Interviewer: A methionine at the very start of the target chain lies against several binder side chains at once. The target is a BrnT family toxin from Pseudomonadota, and the binder is an 88-residue minibinder.

Target sequence: MDITYDSVKHDRNIRERGLSFARVAEVDFNTALIFPDTRKEYGETRYIALCYLDGRLHVLCFTETGMGIRVISFRKANAREVKRHGKPQTID

Starting binder: MTLEELLEQGKEKIKEFIEKYLRPYLDNESLLPPGKVLEFTSRDDDYKITARISRQSDGKHAMMFLRLRDKESGLVVTYLITEKLKKR

In silico complex, binder last:
């Protein structure tokens, strides 16, 4: 799957969150919960994926590019999102 | 119904959709040329499924991007599945 992104947003995410957009390639999308992002009219369809990286729930915003995805944002899930959607790391 | 419940309930329907509409392209890579995106739609009384399939830049895998809408609840879940292409 091809992963693309804006380099300015990528660099900022590393600086502010310690999290490279390139790590999206490590996500198992077969287990991700993916749904349309309806918070705004974007002129394109955006998606939210609730997904795991390093055993931690993350929130990925992306668009489809035909051969893969373009990453818009990528962050750890906050405590409320983990409580609502996450599974404990020690329980299968 | 939650999105997690719909995702789980929809897995079997997605498998059936893939076998019926997408399997020929997965099993014969020449039918899915680079740079081409194919779109398929199926619906029944319970669900609407829209799928896009394309060859990845490595030339060896396809990406399938499938949206399943539950007609009763109006909820939509998406499946993003990568599978290796076969030559025949």
């Amino acid at each position: 799957m091809d992963i693309t992104y804006d380099s300015v947003k990528h660099d900022r995410n590393i600086r502010e969150r310690g999290l490279s957009f390139a790590r999206v390639a490590e996500v198992d999308f077969n287990t991700a919960l993916i749904f349309p992002d309806t918070r705004k009219e974007y002129g394109e369809t955006r998606y939210i994926a609730l997904c795991y990286l390093d055993g931690r729930l993350h929130v990925l915003c992306f668009t489809e590019t035909g051969m893969g995805i373009r990453v818009i944002s990528f962050r750890k899930a906050n405590a409320r999102e983990v409580k609502r959607h996450g599974k404990p790391q020690t329980i299968d | 119904m939650t999105l997690e419940e719909l995702l789980e309930q929809g897995k079997e329907k997605i498998k059936e959709f893939i076998e019926k509409y997408l399997r020929p392209y997965l099993d014969n890579e020449s039918l899915l040329p680079p740079g081409k995106v194919l779109e398929f739609t199926s619906r029944d009384d319970d669900y609407k499924i829209t799928a896009r399939i394309s060859r990845q830049s490595d030339g060896k895998h396809a990406m399938m991007f499938l949206r399943l809408r539950d007609k009763e609840s109006g909820l939509v879940v998406t499946y993003l599945i990568t599978e290796k292409l076969k030559k025949r």

What surrounds that methionine?

Designer: The target's Met1 belongs to a largely hydrophobic surface that includes Phe29, Ile34, Tyr47 and Phe62. The binder covers it with strands and a loop, while its first helix rests on the target's Leu33 and Phe35. All structures and outcomes here are computed, not measured in an assay.

Interviewer: Does mutating the binder's glutamate 4 to proline tend to improve or spoil binding?

Designer: It is predicted to do neither. Glu4, in the first helix, touches the target's Leu33 and hydrogen bonds to its His85. Proline keeps only the Leu33 contact, so the bond seems dispensable. Proline is also often tolerated in a helix's first turn.

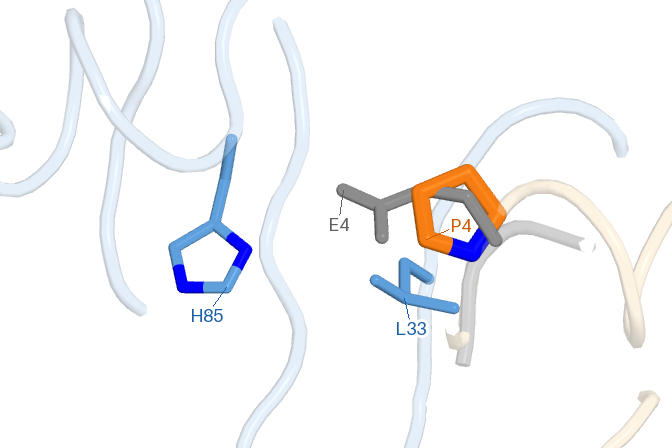
Binder glutamate 4 (gray, old) to proline (orange, new), with target Leu33 and His85 in blue. These views use one predicted model apiece and draw its polar contacts as dashes; the discussion ignores those that don't recur across predictions.

Interviewer: Would serine 57 to tyrosine be a gain or a loss?

Designer: A predicted loss. Ser57, in a binder loop, hydrogen bonds to the target's Asp2. The tyrosine cannot be placed reliably, so I can only infer that a bulky ring is a poor substitute for that short polar side chain.

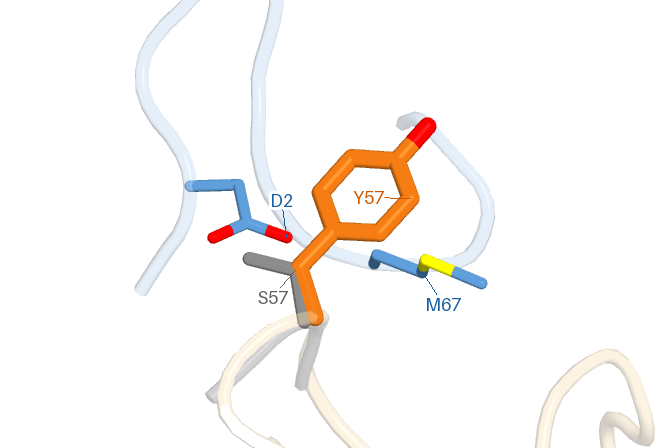
Binder serine 57 to tyrosine, with target Asp2 and Met67.

Interviewer: Does the leucine 3 to histidine variant bind more tightly or more loosely than the current lead?

Designer: More loosely, in the prediction. Leu3, on the binder's first helix, lies against the target's Leu33 and Phe35. Histidine retains only Phe35, and its polar ring probably suits this greasy patch less well.

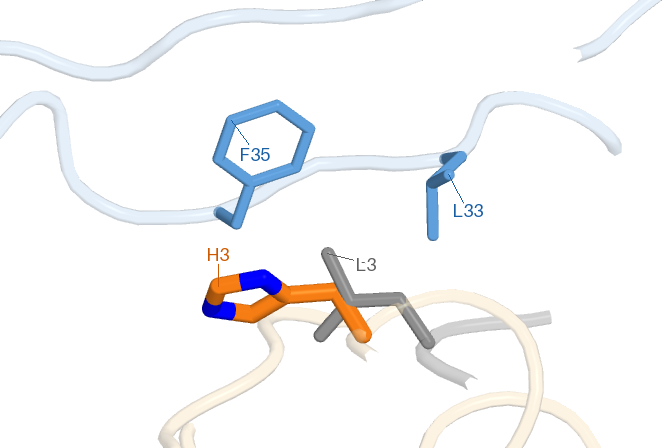
Binder leucine 3 to histidine, with target Leu33 and Phe35.

Interviewer: Does leucine 80 to phenylalanine improve binding or spoil it?

Designer: It is expected to spoil it. From the binder's fourth strand, Leu80 nestles among the target's Met1, Phe29 and Phe62. The modelled position of phenylalanine is uncertain, but a rigid ring may be the wrong shape for this pocket.

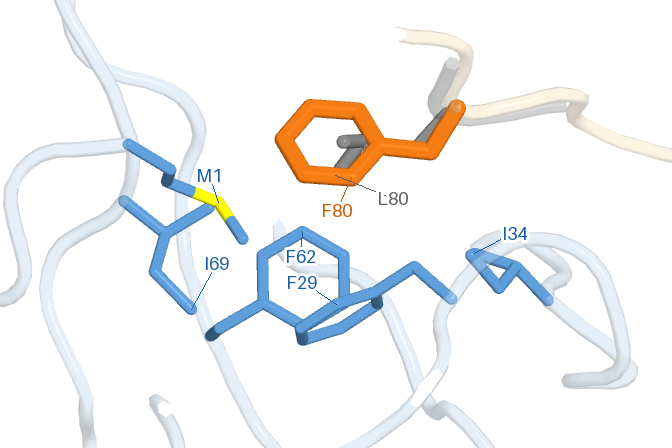
Binder leucine 80 to phenylalanine, with target Met1, Phe29, Ile34, Phe62 and Ile69.

Interviewer: Is leucine 3 to phenylalanine a gain or a loss?

Designer: A computed loss. No dependable arrangement replaces leucine's packing on the target's Leu33 and Phe35. Since histidine also fares worse, the patch may prefer an aliphatic side chain to a ring, even a hydrophobic one.

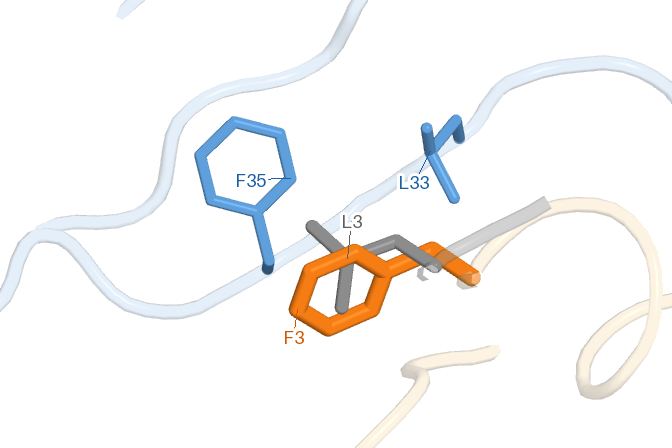
Binder leucine 3 to phenylalanine, with target Leu33 and Phe35.

Interviewer: With phenylalanine 65 to asparagine, is binding tighter or looser?

Designer: Neither; predicted binding is about the same. Phe65, on the binder's third strand, contacts the target's Tyr47, Phe62 and Glu64. Asparagine gives up the aromatic neighbours but stays against Glu64 and hydrogen bonds to it, while binder Leu80 picks up target Ile34. These changes may cancel out.

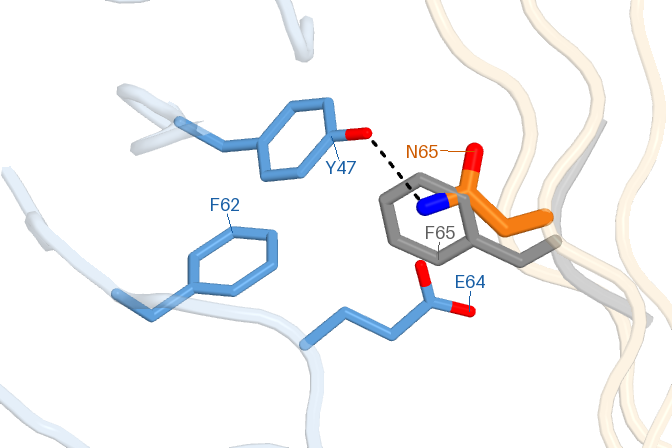
Binder phenylalanine 65 to asparagine, with target Tyr47, Phe62 and Glu64.

Interviewer: Does glutamine 56 to methionine help or harm binding?

Designer: It seems to do neither, as modelled. Gln56, in a binder loop, touches the target's Met1 and hydrogen bonds to its backbone. Methionine keeps the packing without the bond, and binder Arg67 loses contact with target Tyr47. Neither lost interaction looks essential.

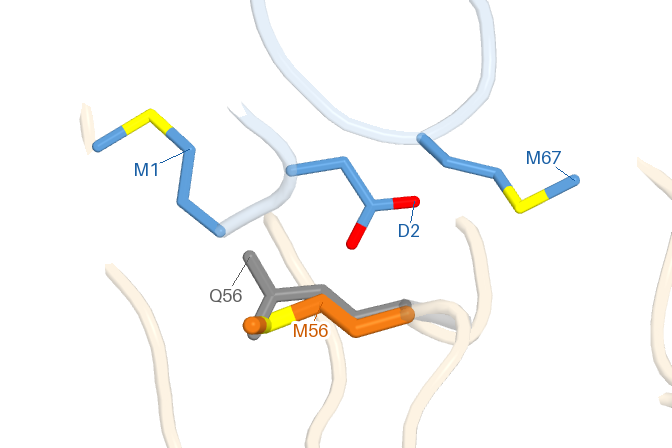
Binder glutamine 56 to methionine, with target Met1, Asp2 and Met67.

Interviewer: Would leucine 80 to methionine be a gain or a loss?

Designer: Neither one, by the prediction. Methionine keeps leucine's contacts with the target's Met1, Phe29 and Phe62 and also reaches Ile34 and Ile69. The cost of ordering a flexible chain may offset that extra reach.

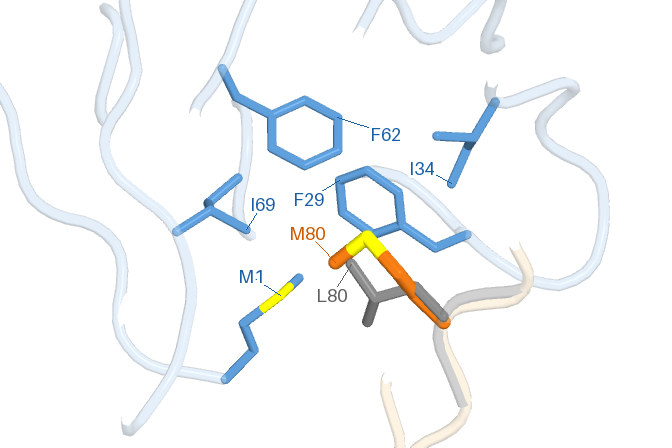
Binder leucine 80 to methionine, with target Met1, Phe29, Ile34, Phe62 and Ile69.

Interviewer: Does the arginine 67 to lysine variant hold the target more tightly or more loosely?

Designer: It is expected to bind about as well. On the binder's third strand, either side chain leans on the target's Tyr47. Both are long and positively charged, so the chemistry changes little.

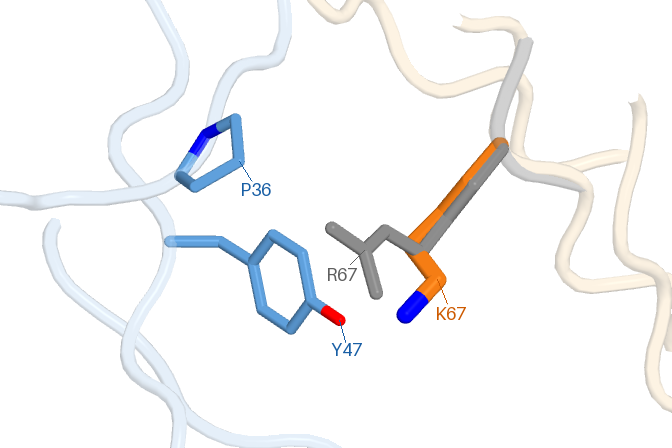
Binder arginine 67 to lysine, with target Pro36 and Tyr47.

Interviewer: Does leucine 80 to alanine tend to improve or spoil binding?

Designer: The prediction is that it spoils it. There is no trustworthy placement for alanine, but a methyl group probably cannot fill leucine's space among the target's Met1, Phe29 and Phe62. With phenylalanine worse and methionine tolerated, the pocket appears to want a medium-sized, nonaromatic side chain.

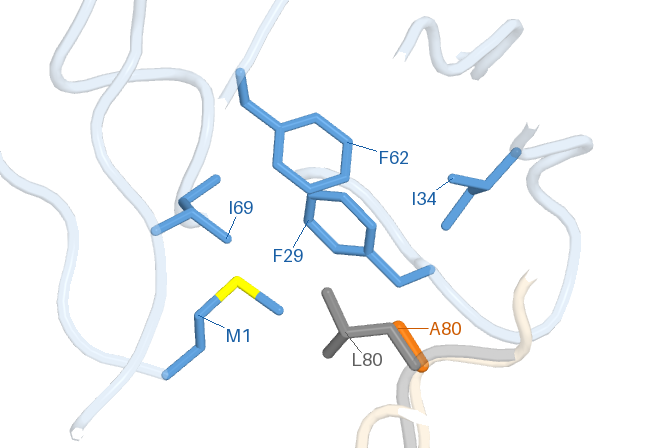
Binder leucine 80 to alanine, with target Met1, Phe29, Ile34, Phe62 and Ile69.

Interviewer: Serine 57 to leucine: gain or loss?

Designer: A loss in predicted binding. Leucine rests against the target's Asp2 and Met67 but cannot make serine's hydrogen bond to Asp2. Together with tyrosine, it suggests that this binder position needs something small and polar beside the carboxylate.

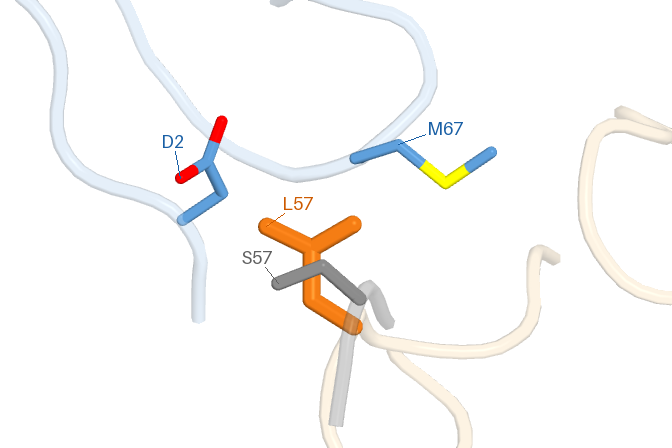
Binder serine 57 to leucine, with target Asp2 and Met67.

Interviewer: Does the methionine 63 to phenylalanine variant bind more tightly or more loosely than the current lead?

Designer: Far more tightly, according to the prediction, and it replaces the starting design as the current lead. From the binder's third strand, both side chains contact the target's Met1, Met67 and Gly68. Glycine leaves the backbone exposed, and a flat, rigid ring plausibly covers it better. Nearby, binder Leu80 gains target Ile34, and binder Thr82 hydrogen bonds to the backbone of target Met1, suggesting that the neighbouring strand settles closer too.

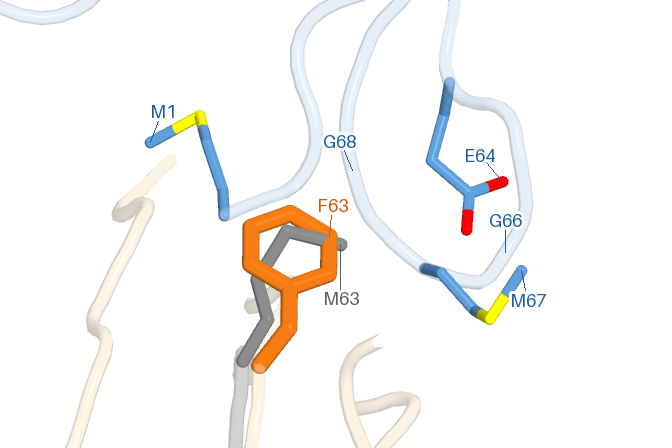
Binder methionine 63 to phenylalanine, with target Met1, Glu64, Gly66, Met67 and Gly68.

Interviewer: On that background, does arginine 67 to glutamate improve or spoil binding?

Designer: It improves predicted binding and is carried forward. Arginine simply lies against the target's Tyr47, whereas glutamate also hydrogen bonds to it. A carboxylate can accept a bond from the tyrosine hydroxyl, as arginine and lysine side chains cannot, which may explain the difference.

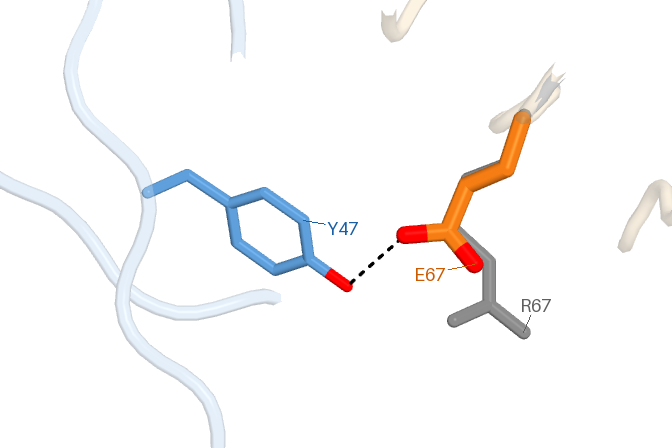
Binder arginine 67 to glutamate, with target Tyr47.

Interviewer: Would threonine 78 to valine be a gain or a loss?

Designer: A computed gain, and it joins the current lead. Thr78, on the binder's fourth strand, touches the target's Ile34 and pairs with it through a backbone hydrogen bond. Valine preserves both interactions and adds target Tyr47. Swapping a hydroxyl for a methyl keeps the branched shape that strands favor and probably suits the hydrophobic surroundings.

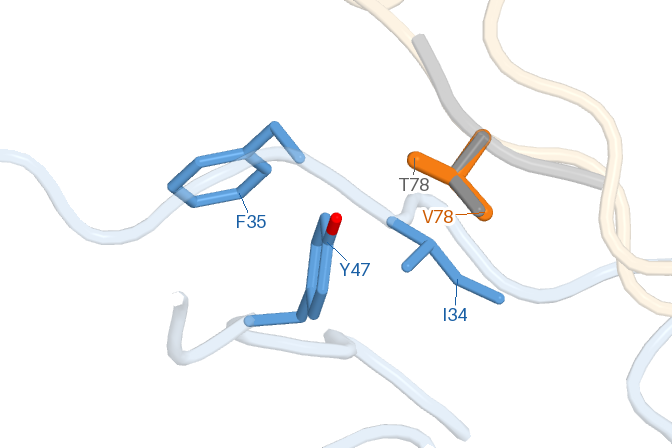
Binder threonine 78 to valine, with target Ile34, Phe35 and Tyr47.

Interviewer: Does phenylalanine 65 to tryptophan make binding tighter or looser?

Designer: Neither; it is modelled to bind about as well. In the current lead, Phe65 contacts the target's Tyr47 and Glu64. The larger ring also reaches target Phe62, without evident benefit, so phenylalanine stays.

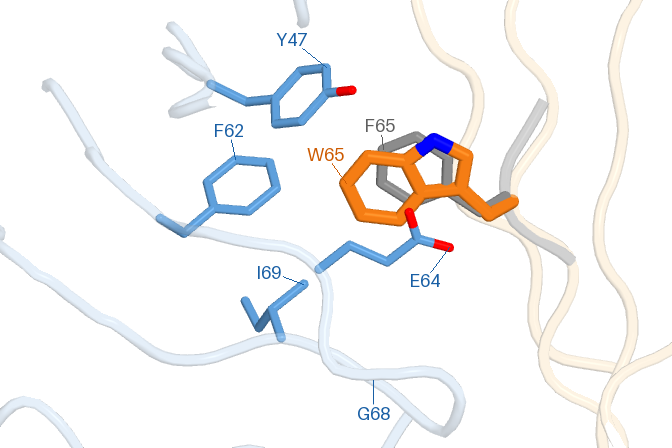
Binder phenylalanine 65 to tryptophan, with target Tyr47, Phe62, Glu64, Gly68 and Ile69.

Interviewer: And does phenylalanine 65 to leucine improve or spoil it?

Designer: Neither effect is predicted. Leucine maintains the contacts with the target's Tyr47 and Glu64. Binder Arg52 gains a hydrogen bond to target Tyr47, and binder Val78 reaches target Phe35, but added contacts do not necessarily make a better design. The current lead stands.

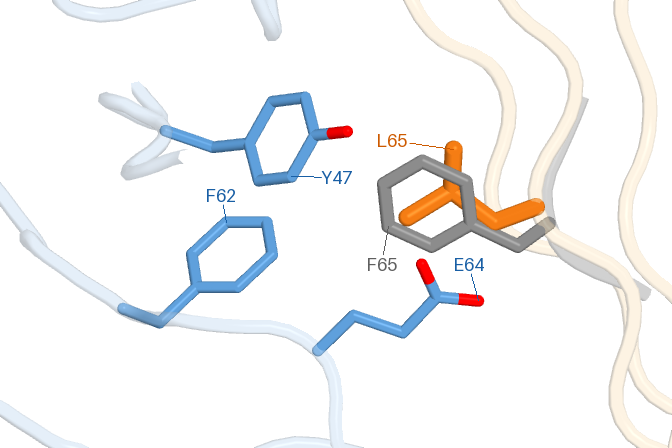
Binder phenylalanine 65 to leucine, with target Tyr47, Phe62 and Glu64.

Interviewer: Is arginine 55 to methionine a gain or a loss?

Designer: Neither one, as computed, so it is not kept. On the binder's second strand, either residue only grazes the target's Met67, probably too lightly to matter. Binder Gln56 regains its hydrogen bond to the backbone of target Met1, with no apparent advantage.

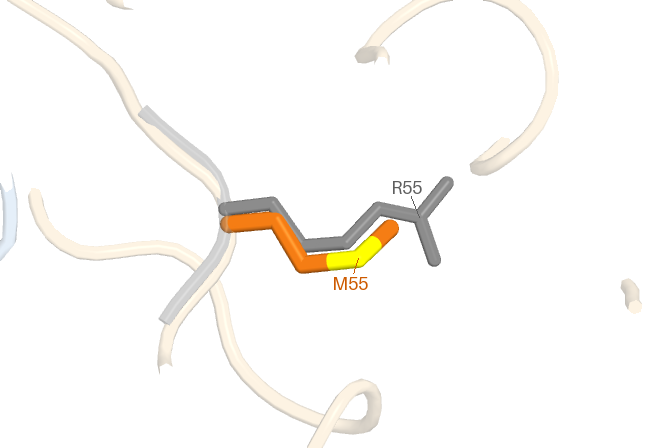
Binder arginine 55 to methionine, with no target residue near enough to be drawn.

Interviewer: Which design is best overall?

Designer: The one combining methionine 63 to phenylalanine, arginine 67 to glutamate and threonine 78 to valine. Its predicted binding is far better than the starting design's, and its interface is modelled with confidence.

Final binder: MTLEELLEQGKEKIKEFIEKYLRPYLDNESLLPPGKVLEFTSRDDDYKITARISRQSDGKHAFMFLELRDKESGLVVVYLITEKLKKR

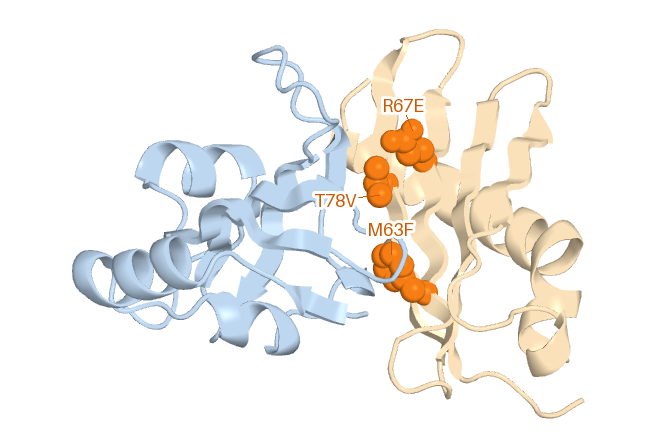
The final complex, with the target pale blue, the binder pale orange and the side chains that differ from the start as orange spheres.

Interviewer: What does this target want from a binder?

Designer: The predictions favor hydrophobic side chains matched to each patch. That means an aromatic ring at binder position 63, over the target's Met1, Met67 and Gly68, and leucine or methionine at 80, among its Met1, Phe29 and Phe62. They also favor valine at 78, paired with the backbone of target Ile34, and leucine at 3, against target Leu33 and Phe35.

Among polar residues, they favor serine at binder position 57, bonded to target Asp2, and glutamate over a positive residue at 67. The glutamate's contact with target Tyr47 does not appear in the final interface, so the reason for that preference remains uncertain.

Binder positions 4, 55 and 56 tolerate the mutations tried, and 65 accepts asparagine, leucine or tryptophan. What the predictions discourage is a ring at 3, bulk at 57, and either a tiny or an aromatic side chain at 80.